Student: A histidine sits among the largely nonpolar residues of this site on a Streptomyces SDR family oxidoreductase. Here are the sequences.

Target: MPGGAAGRSLGESTAQDWTTTWELNAGHSARLAAAALPHLRAAGGGAVVVIASISGWKPGPQAQYGAAKAAQIHLVSSLARELGPDNIRVNAVSPGSMLIPGKRWDRMRTEDPAAYERFLDEFPARSLVSPVEVAEVVAFLLSDGARGISGANIPVDRAQNAPTPDGY

Starting nanobody: EVQLVESGGGLVQPGGSLRLSCAASGFTSSFDHKAWFRQAPGKEREFVAESMDEVLFVYGASVVGRFTMSRDDSKNTVYLQMNSLRAEDTAVYYCAAVVITEGGKVVTYWGQGTLVTVSS

Predicted complex (target, then binder):
């Protein structure tokens, strides 16, 4: 889970849970990008990638996380336009669920394999995205090959959240 | 106490590659923001790249496409892979760790630097 989340359902989450979730995702990334801005300008520009999530538009149980990720995606569009004159490209990568050793999905695989098998039904290829696959897309977006890409949100989710003909 | 130790600098030919390391210790926060800066003789310190955990990646225009940050969280180490090196990349390279306090202030810690020389 890129960034992180505090709290649970709407009724079980506090104001602090929302503030913490905002800071772990959109808040800190915006402030750190702002702190980097004078350096990027002095360097003649640069490239920025923000790691968002499919949760930025796919509904899920922690609304505070989805809201923070949606804010990151919108932030990317805004900054791409604002910073474009400075030769700064800004893009988002939105991972789907990732298999990270010791984290939620890895633990589910061993602790509740039946639930894990049902979860795999969300992926046509029955495989979660790996951190390496996300990193390769980030590296591309930071390369000269992506010089024409700015303001984009690139899902990396093995079609976990691809719209269907029926439910788009 | 935050400690940053760079290594991996040295002499390399133009077109060559080097991988710098920055071993970090003493962090008490879940945020792991690291950056690379460089300073060539007679010039001001120049931003190279930064990474905040898995949330933010930023590269300066002079290194876009040639340099790549990566990390090994098991060693609390970040790397700077430098490819297609040029004479103008000659500099002392500094690792920096950026911490955001509870009050939202940004505090930067610096390493001692490691020298990279690109020369025939």

Tutor: That is target H28, on a helix; numbering is sequential along each chain, without an antibody scheme. All structures and binding effects here are computed, not measured, and may be mistaken. The starting nanobody has no reliable pose.

Student: Would V55->I + V58->F, in its CDR2 loop, make a stronger or weaker candidate?

Tutor: Weaker, by prediction. Neither version docks convincingly, so contacts can't explain why.

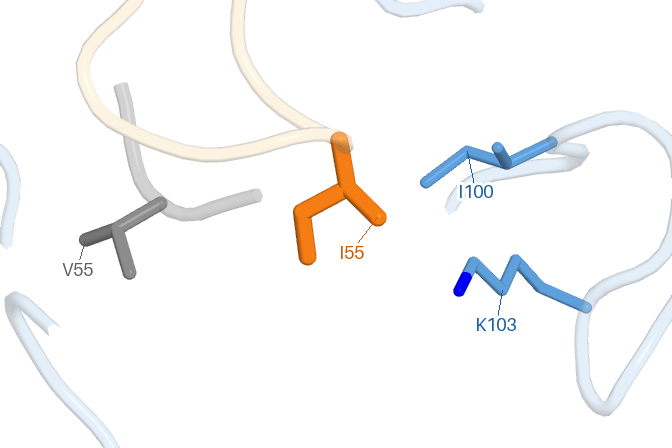
V55->I near target I100 and K103, with the old binder overlaid on the new pose (old side chain gray, new orange, target blue). Here and below, any dashes link polar atoms that lie close in one sampled model; some don't hold up in repeat predictions, and the text doesn't count them.

Student: What's I100->D, in CDR3, likely to do to binding?

Tutor: Likely enhance it, so we keep it. A credible pose appears, with CDR2 bonded alongside a target strand. Binder D100 makes no lasting target contact, so its benefit may be indirect.

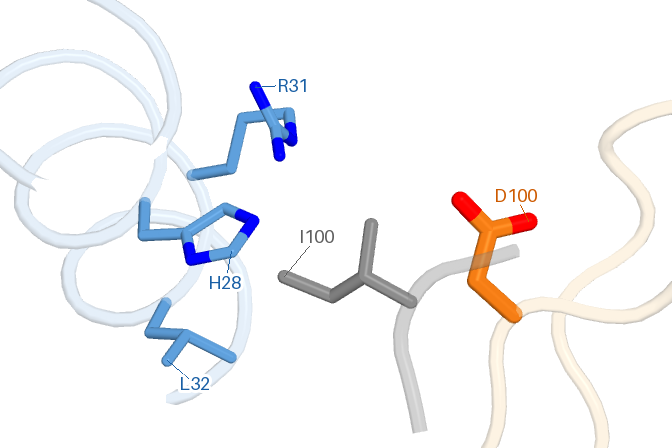
I100->D near target H28, R31 and L32.

Student: Say what M52->H, in CDR2, does to the interaction.

Tutor: Nothing notable is predicted. Histidine rests against target H28 and L32 just as methionine does. We retain methionine.

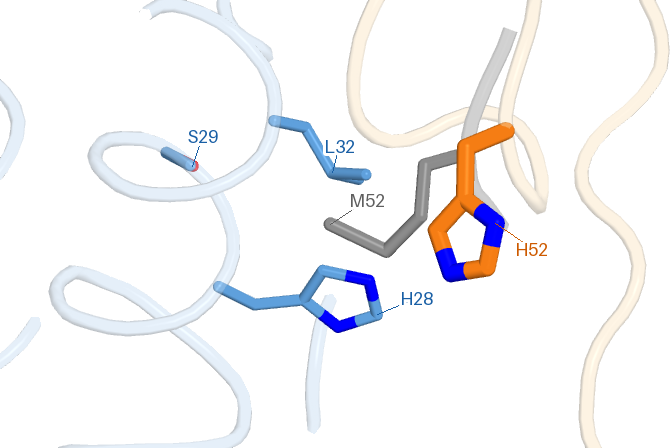
M52->H near target H28, S29 and L32.

Student: Is binding better after L56->F + F57->W?

Tutor: No, it's predicted to be worse, and the pose becomes uncertain. In the best design so far, L56 touches target L32, while F57 meets target I51 and V138 and hydrogen-bonds to target V49 through its backbone. Larger rings may crowd this stretch.

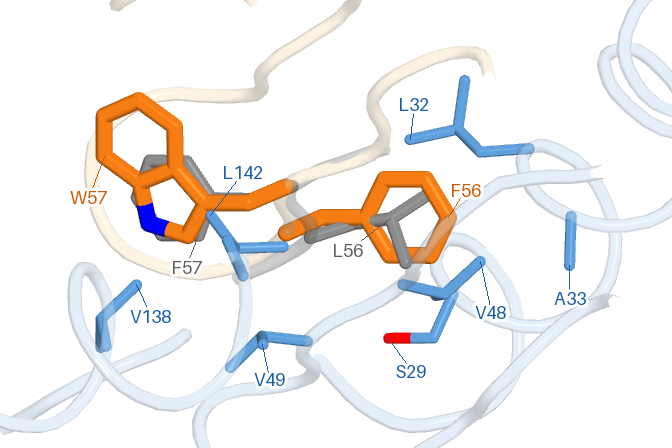
L56->F + F57->W near target L32, V49 and V138.

Student: Would V55->G be stronger or weaker?

Tutor: Much weaker, the predictions suggest, with no dependable pose. Binder V55 makes a backbone hydrogen bond with target I51. Glycine can make that bond too, but valine favors an extended strand, and glycine's flexibility probably undermines it.

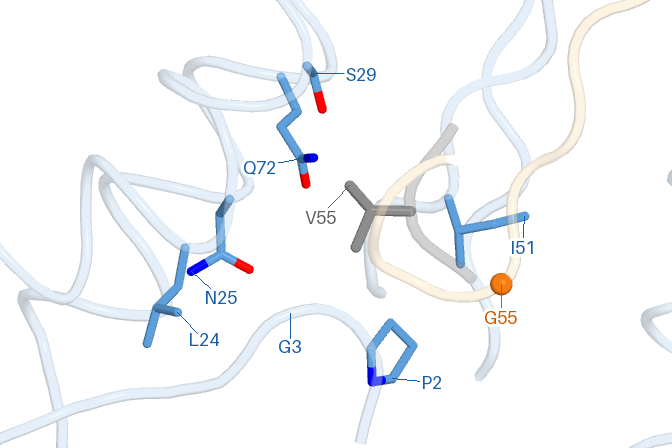
V55->G, overlaid on the earlier pose, near target I51 and Q72.

Student: What should we expect from M52->R + V55->I?

Tutor: Diminished binding is likely. Without a settled pose, neither M52's contacts with target H28 and L32 nor V55's bond to target I51 can be confirmed. Either swap could be responsible.

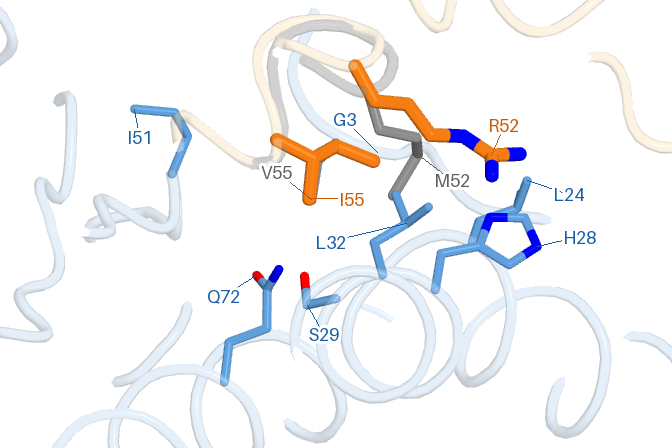
M52->R + V55->I near target H28, L32 and I51.

Student: What does V58->M do to the interaction?

Tutor: It's predicted to tighten it, and we carry it forward. Valine touches target L40 and V48; methionine keeps V48 and trades L40 for helix residues A33 and A36. Its flexible, nonpolar chain seems to suit the space between helix and strand.

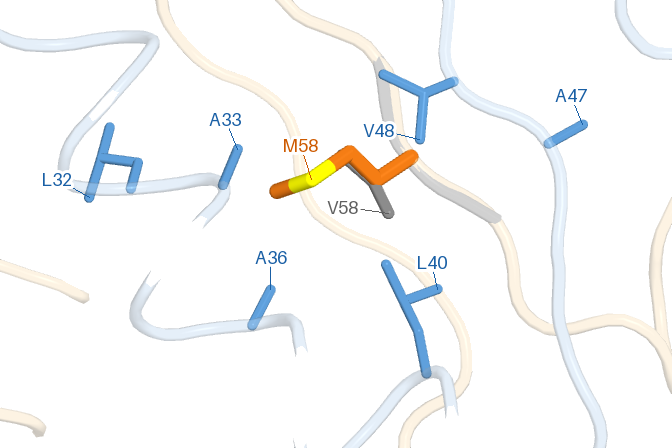
V58->M near target A33, A36, L40 and V48.

Student: Is binding better after H33->D, in CDR1, + L56->Q?

Tutor: No, it's predicted to be far worse, with no trustworthy pose. Before the swaps, binder H33 lies against target L32, and L56 against target S29. Charge beside a leucine, or an amide in this greasy neighborhood, could be costly.

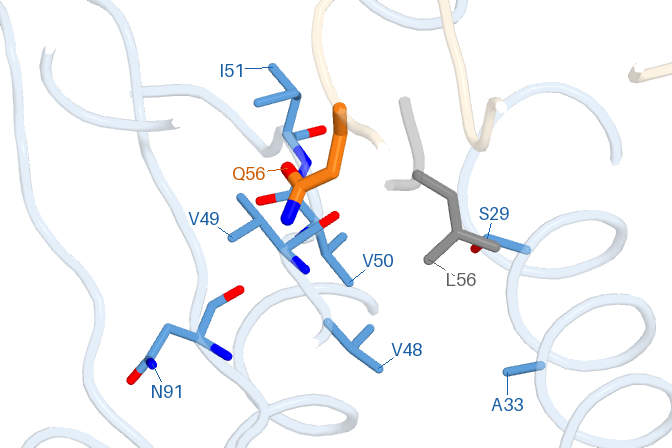
L56->Q, overlaid on the earlier pose, near target S29, V48 and V50.

Student: Would L56->S + F57->E make a stronger candidate?

Tutor: A much weaker one, by prediction; docking becomes uncertain. Serine shortens the side chain touching target S29, and glutamate replaces a ring lying on target I51. Burying charge there is plausibly unfavorable, though this step doesn't separate the swaps.

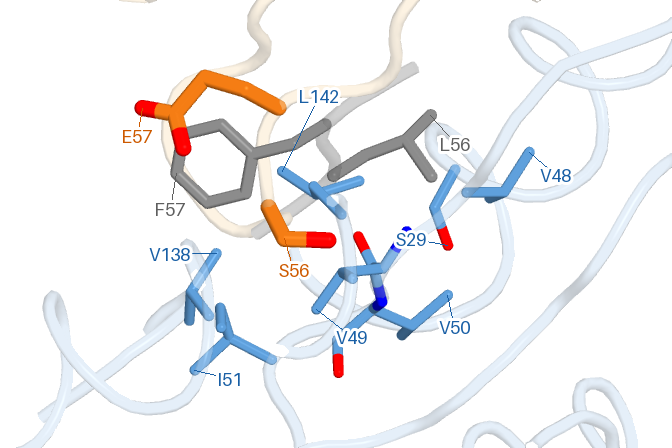
L56->S + F57->E, overlaid on the earlier pose, near target S29, I51 and V138.

Student: What's M52->I + M58->F likely to do?

Tutor: Likely diminish binding sharply, leaving no clear pose. M52 fits against target H28, S29 and L32, and M58 against target A33, A36 and V48. A branched chain or rigid ring may adapt less well than methionine.

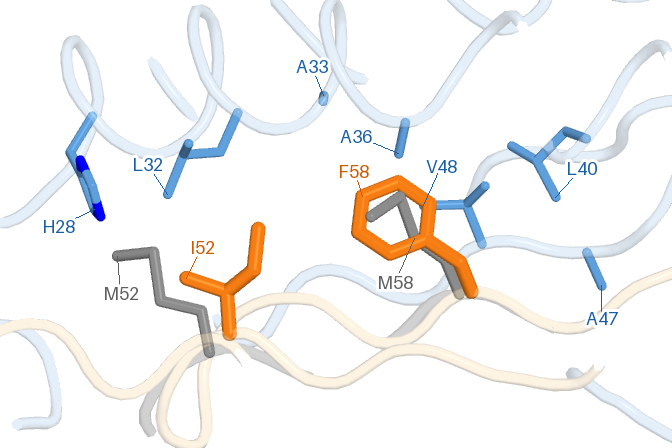
M52->I + M58->F near target H28, L32, A36 and V48.

Student: Say what M52->T + V55->G does.

Tutor: It's predicted to loosen the interaction greatly, and the pose is again unreliable. Threonine offers the target helix less reach, but glycine alone already does comparable damage, so we can't judge threonine here.

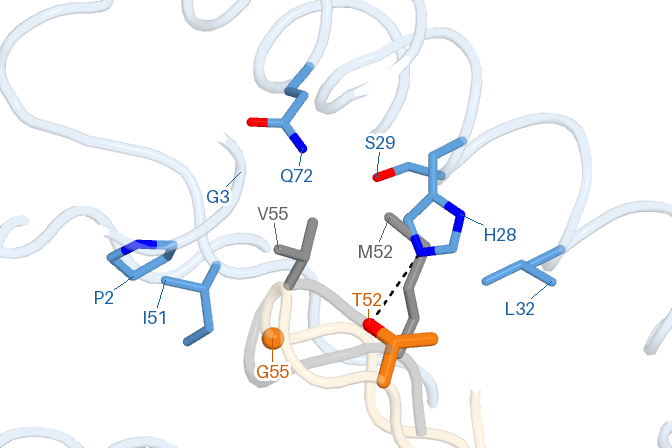
M52->T + V55->G near target H28, L32 and I51.

Student: Is binding better after E54->W + F57->L?

Tutor: Better, yes, as modelled, and both stay. Glutamate only grazes target P2 and I51, whereas tryptophan covers target P2, M98, P131 and V134, a nonpolar patch suited to a broad ring, and its backbone bonds to target G3. Leucine preserves the contacts with target V49 and I51, adding V138 and L142. Either swap, or both, may supply the gain.

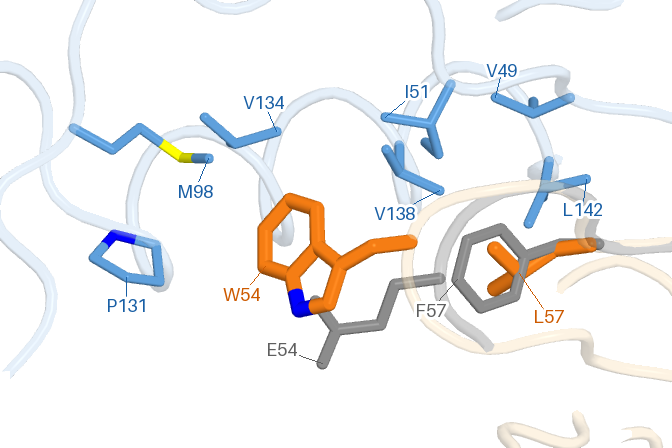
E54->W + F57->L near target M98, P131, V134 and V138.

Student: Would E50->Q + Y59->I, both in CDR2, be stronger or weaker?

Tutor: Neither; they're predicted to be about equivalent, so we pass them over. Glutamine, like glutamate, merely brushes target L32 and A36. Isoleucine keeps tyrosine's backbone bond to target A47 and its contact with L142. Binder D100 gains a hydrogen bond to target H28, while W54 loses its bond to target G3.

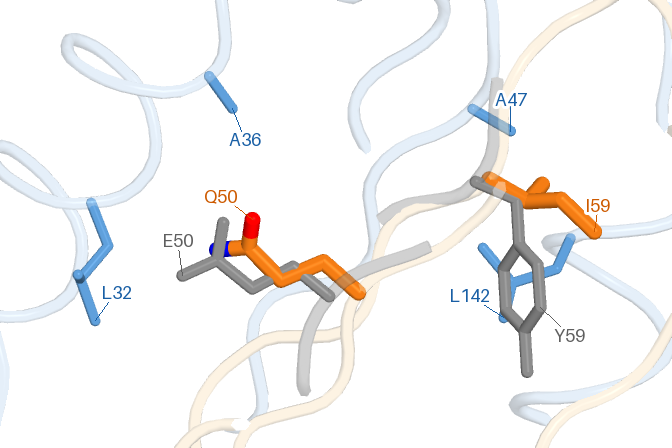
E50->Q + Y59->I near target L32, A36, A47 and L142.

Student: What's E50->F + V106->I likely to do?

Tutor: Likely enhance binding greatly, giving a new best design so far. Phenylalanine settles against target L32, which glutamate hardly reaches, while W54's bond to target G3 drops out. Position 106, in CDR3, has no persistent target contact either way. That points to the new nonpolar packing, although the swaps aren't tested separately.

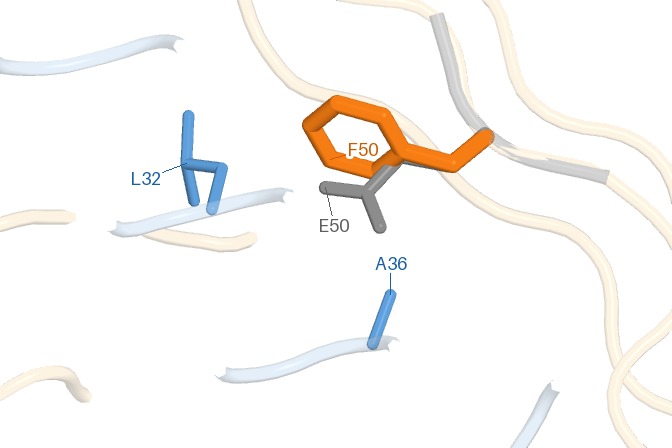
E50->F near target L32 and A36.

Student: What does W54->F + L56->F do to the interaction?

Tutor: It's predicted to loosen it. The smaller ring at 54 leaves tryptophan's patch and only skims target I51. F56 keeps target S29 and trades L32 for A33, V48 and V50, but binder L57 loses target I51. The new packing apparently can't compensate.

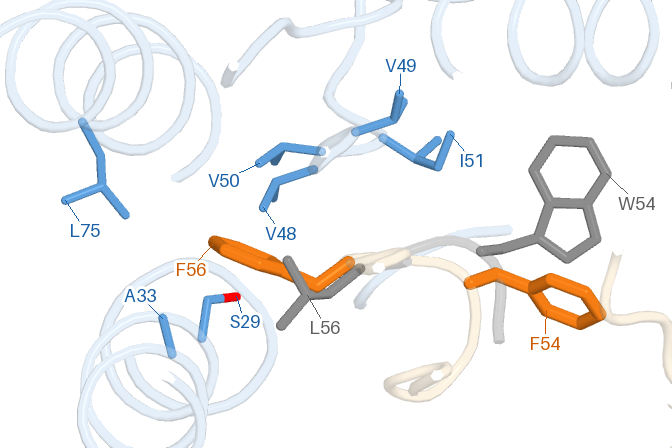
W54->F + L56->F near target S29, V48, V50 and I51.

Student: Is binding better after Y59->M?

Tutor: Not better; it's predicted to be essentially unchanged, so tyrosine stays. The contact with target L142 goes, but the backbone bond to target A47 survives, suggesting the backbone matters more here.

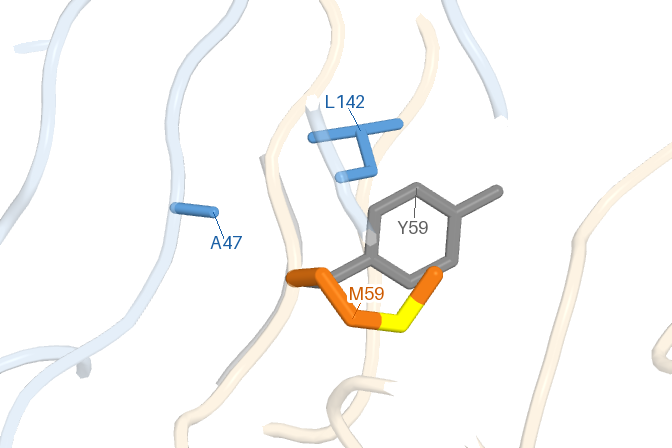
Y59->M near target A47 and L142.

Student: Would M52->T + Y59->R be a stronger or weaker candidate?

Tutor: Far weaker, by prediction. Threonine loses methionine's contact with target H28 and scarcely reaches L32. Arginine maintains tyrosine's contacts with target A47 and L142, so the shortened 52 is suspect, though the added charge might also hurt.

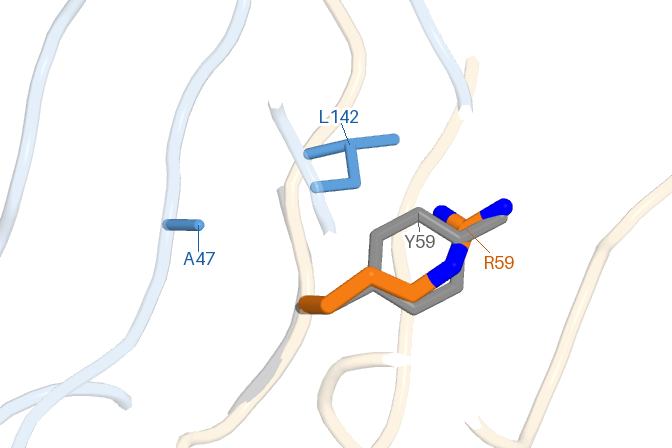
Y59->R near target A47 and L142.

Student: What's V55->G + M58->L likely to do?

Tutor: Likely diminish binding severely. Glycine still bonds to target I51, so that bond alone seems insufficient. Leucine gives up target A33 and A36 for L40 while keeping V48, resembling the earlier valine. Since glycine is damaging by itself, leucine's share is unclear.

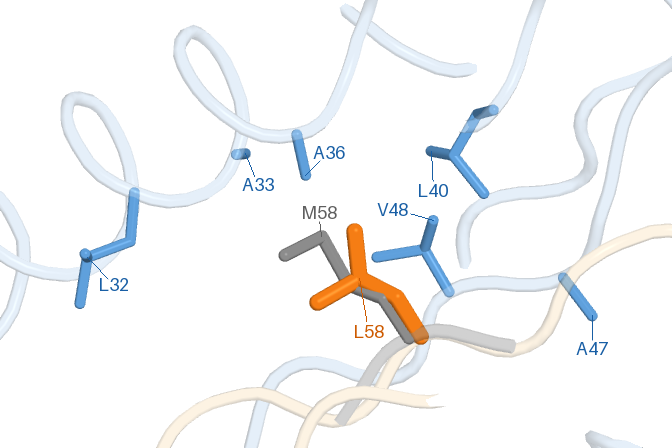
M58->L near target A33, A36, L40 and V48.

Student: Which design comes out best overall?

Tutor: The one carrying E50->F + E54->W + F57->L + V58->M + I100->D + V106->I. It's predicted to bind far better than the start, with a confidently modelled interface.

Final nanobody: EVQLVESGGGLVQPGGSLRLSCAASGFTSSFDHKAWFRQAPGKEREFVAFSMDWVLLMYGASVVGRFTMSRDDSKNTVYLQMNSLRAEDTAVYYCAAVVDTEGGKIVTYWGQGTLVTVSS

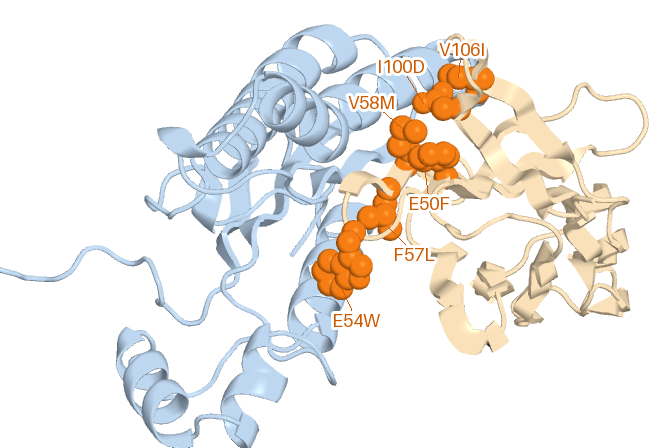
The final complex, with the target pale blue, the binder pale orange and side chains that differ from the start as orange spheres.

Student: So what does this target want from a binder?

Tutor: The predictions favor a CDR2 strand whose positions 55, 57 and 59 make backbone bonds to target I51, V49 and A47. Framework residues extend the interface: binder A61 and G65 bond to target G45 and L142, while binder F37 and F47 rest on target H39.

Around that strand, they favor nonpolar side chains of fitting size: phenylalanine at 50 against target L32, tryptophan at 54 over the proline-bearing patch, valine at 55, leucines at 56 and 57, and flexible methionine at 58. Position 52 takes methionine or histidine against target H28, which the favored aspartate at 100 also touches in the final design. Position 59 tolerates isoleucine or methionine.

Above all, they disfavor glycine at 55. On evidence from paired swaps only, also avoid polar residues or larger rings at 56 and 57, phenylalanine at 54 or 58, and arginine or branched residues at 52.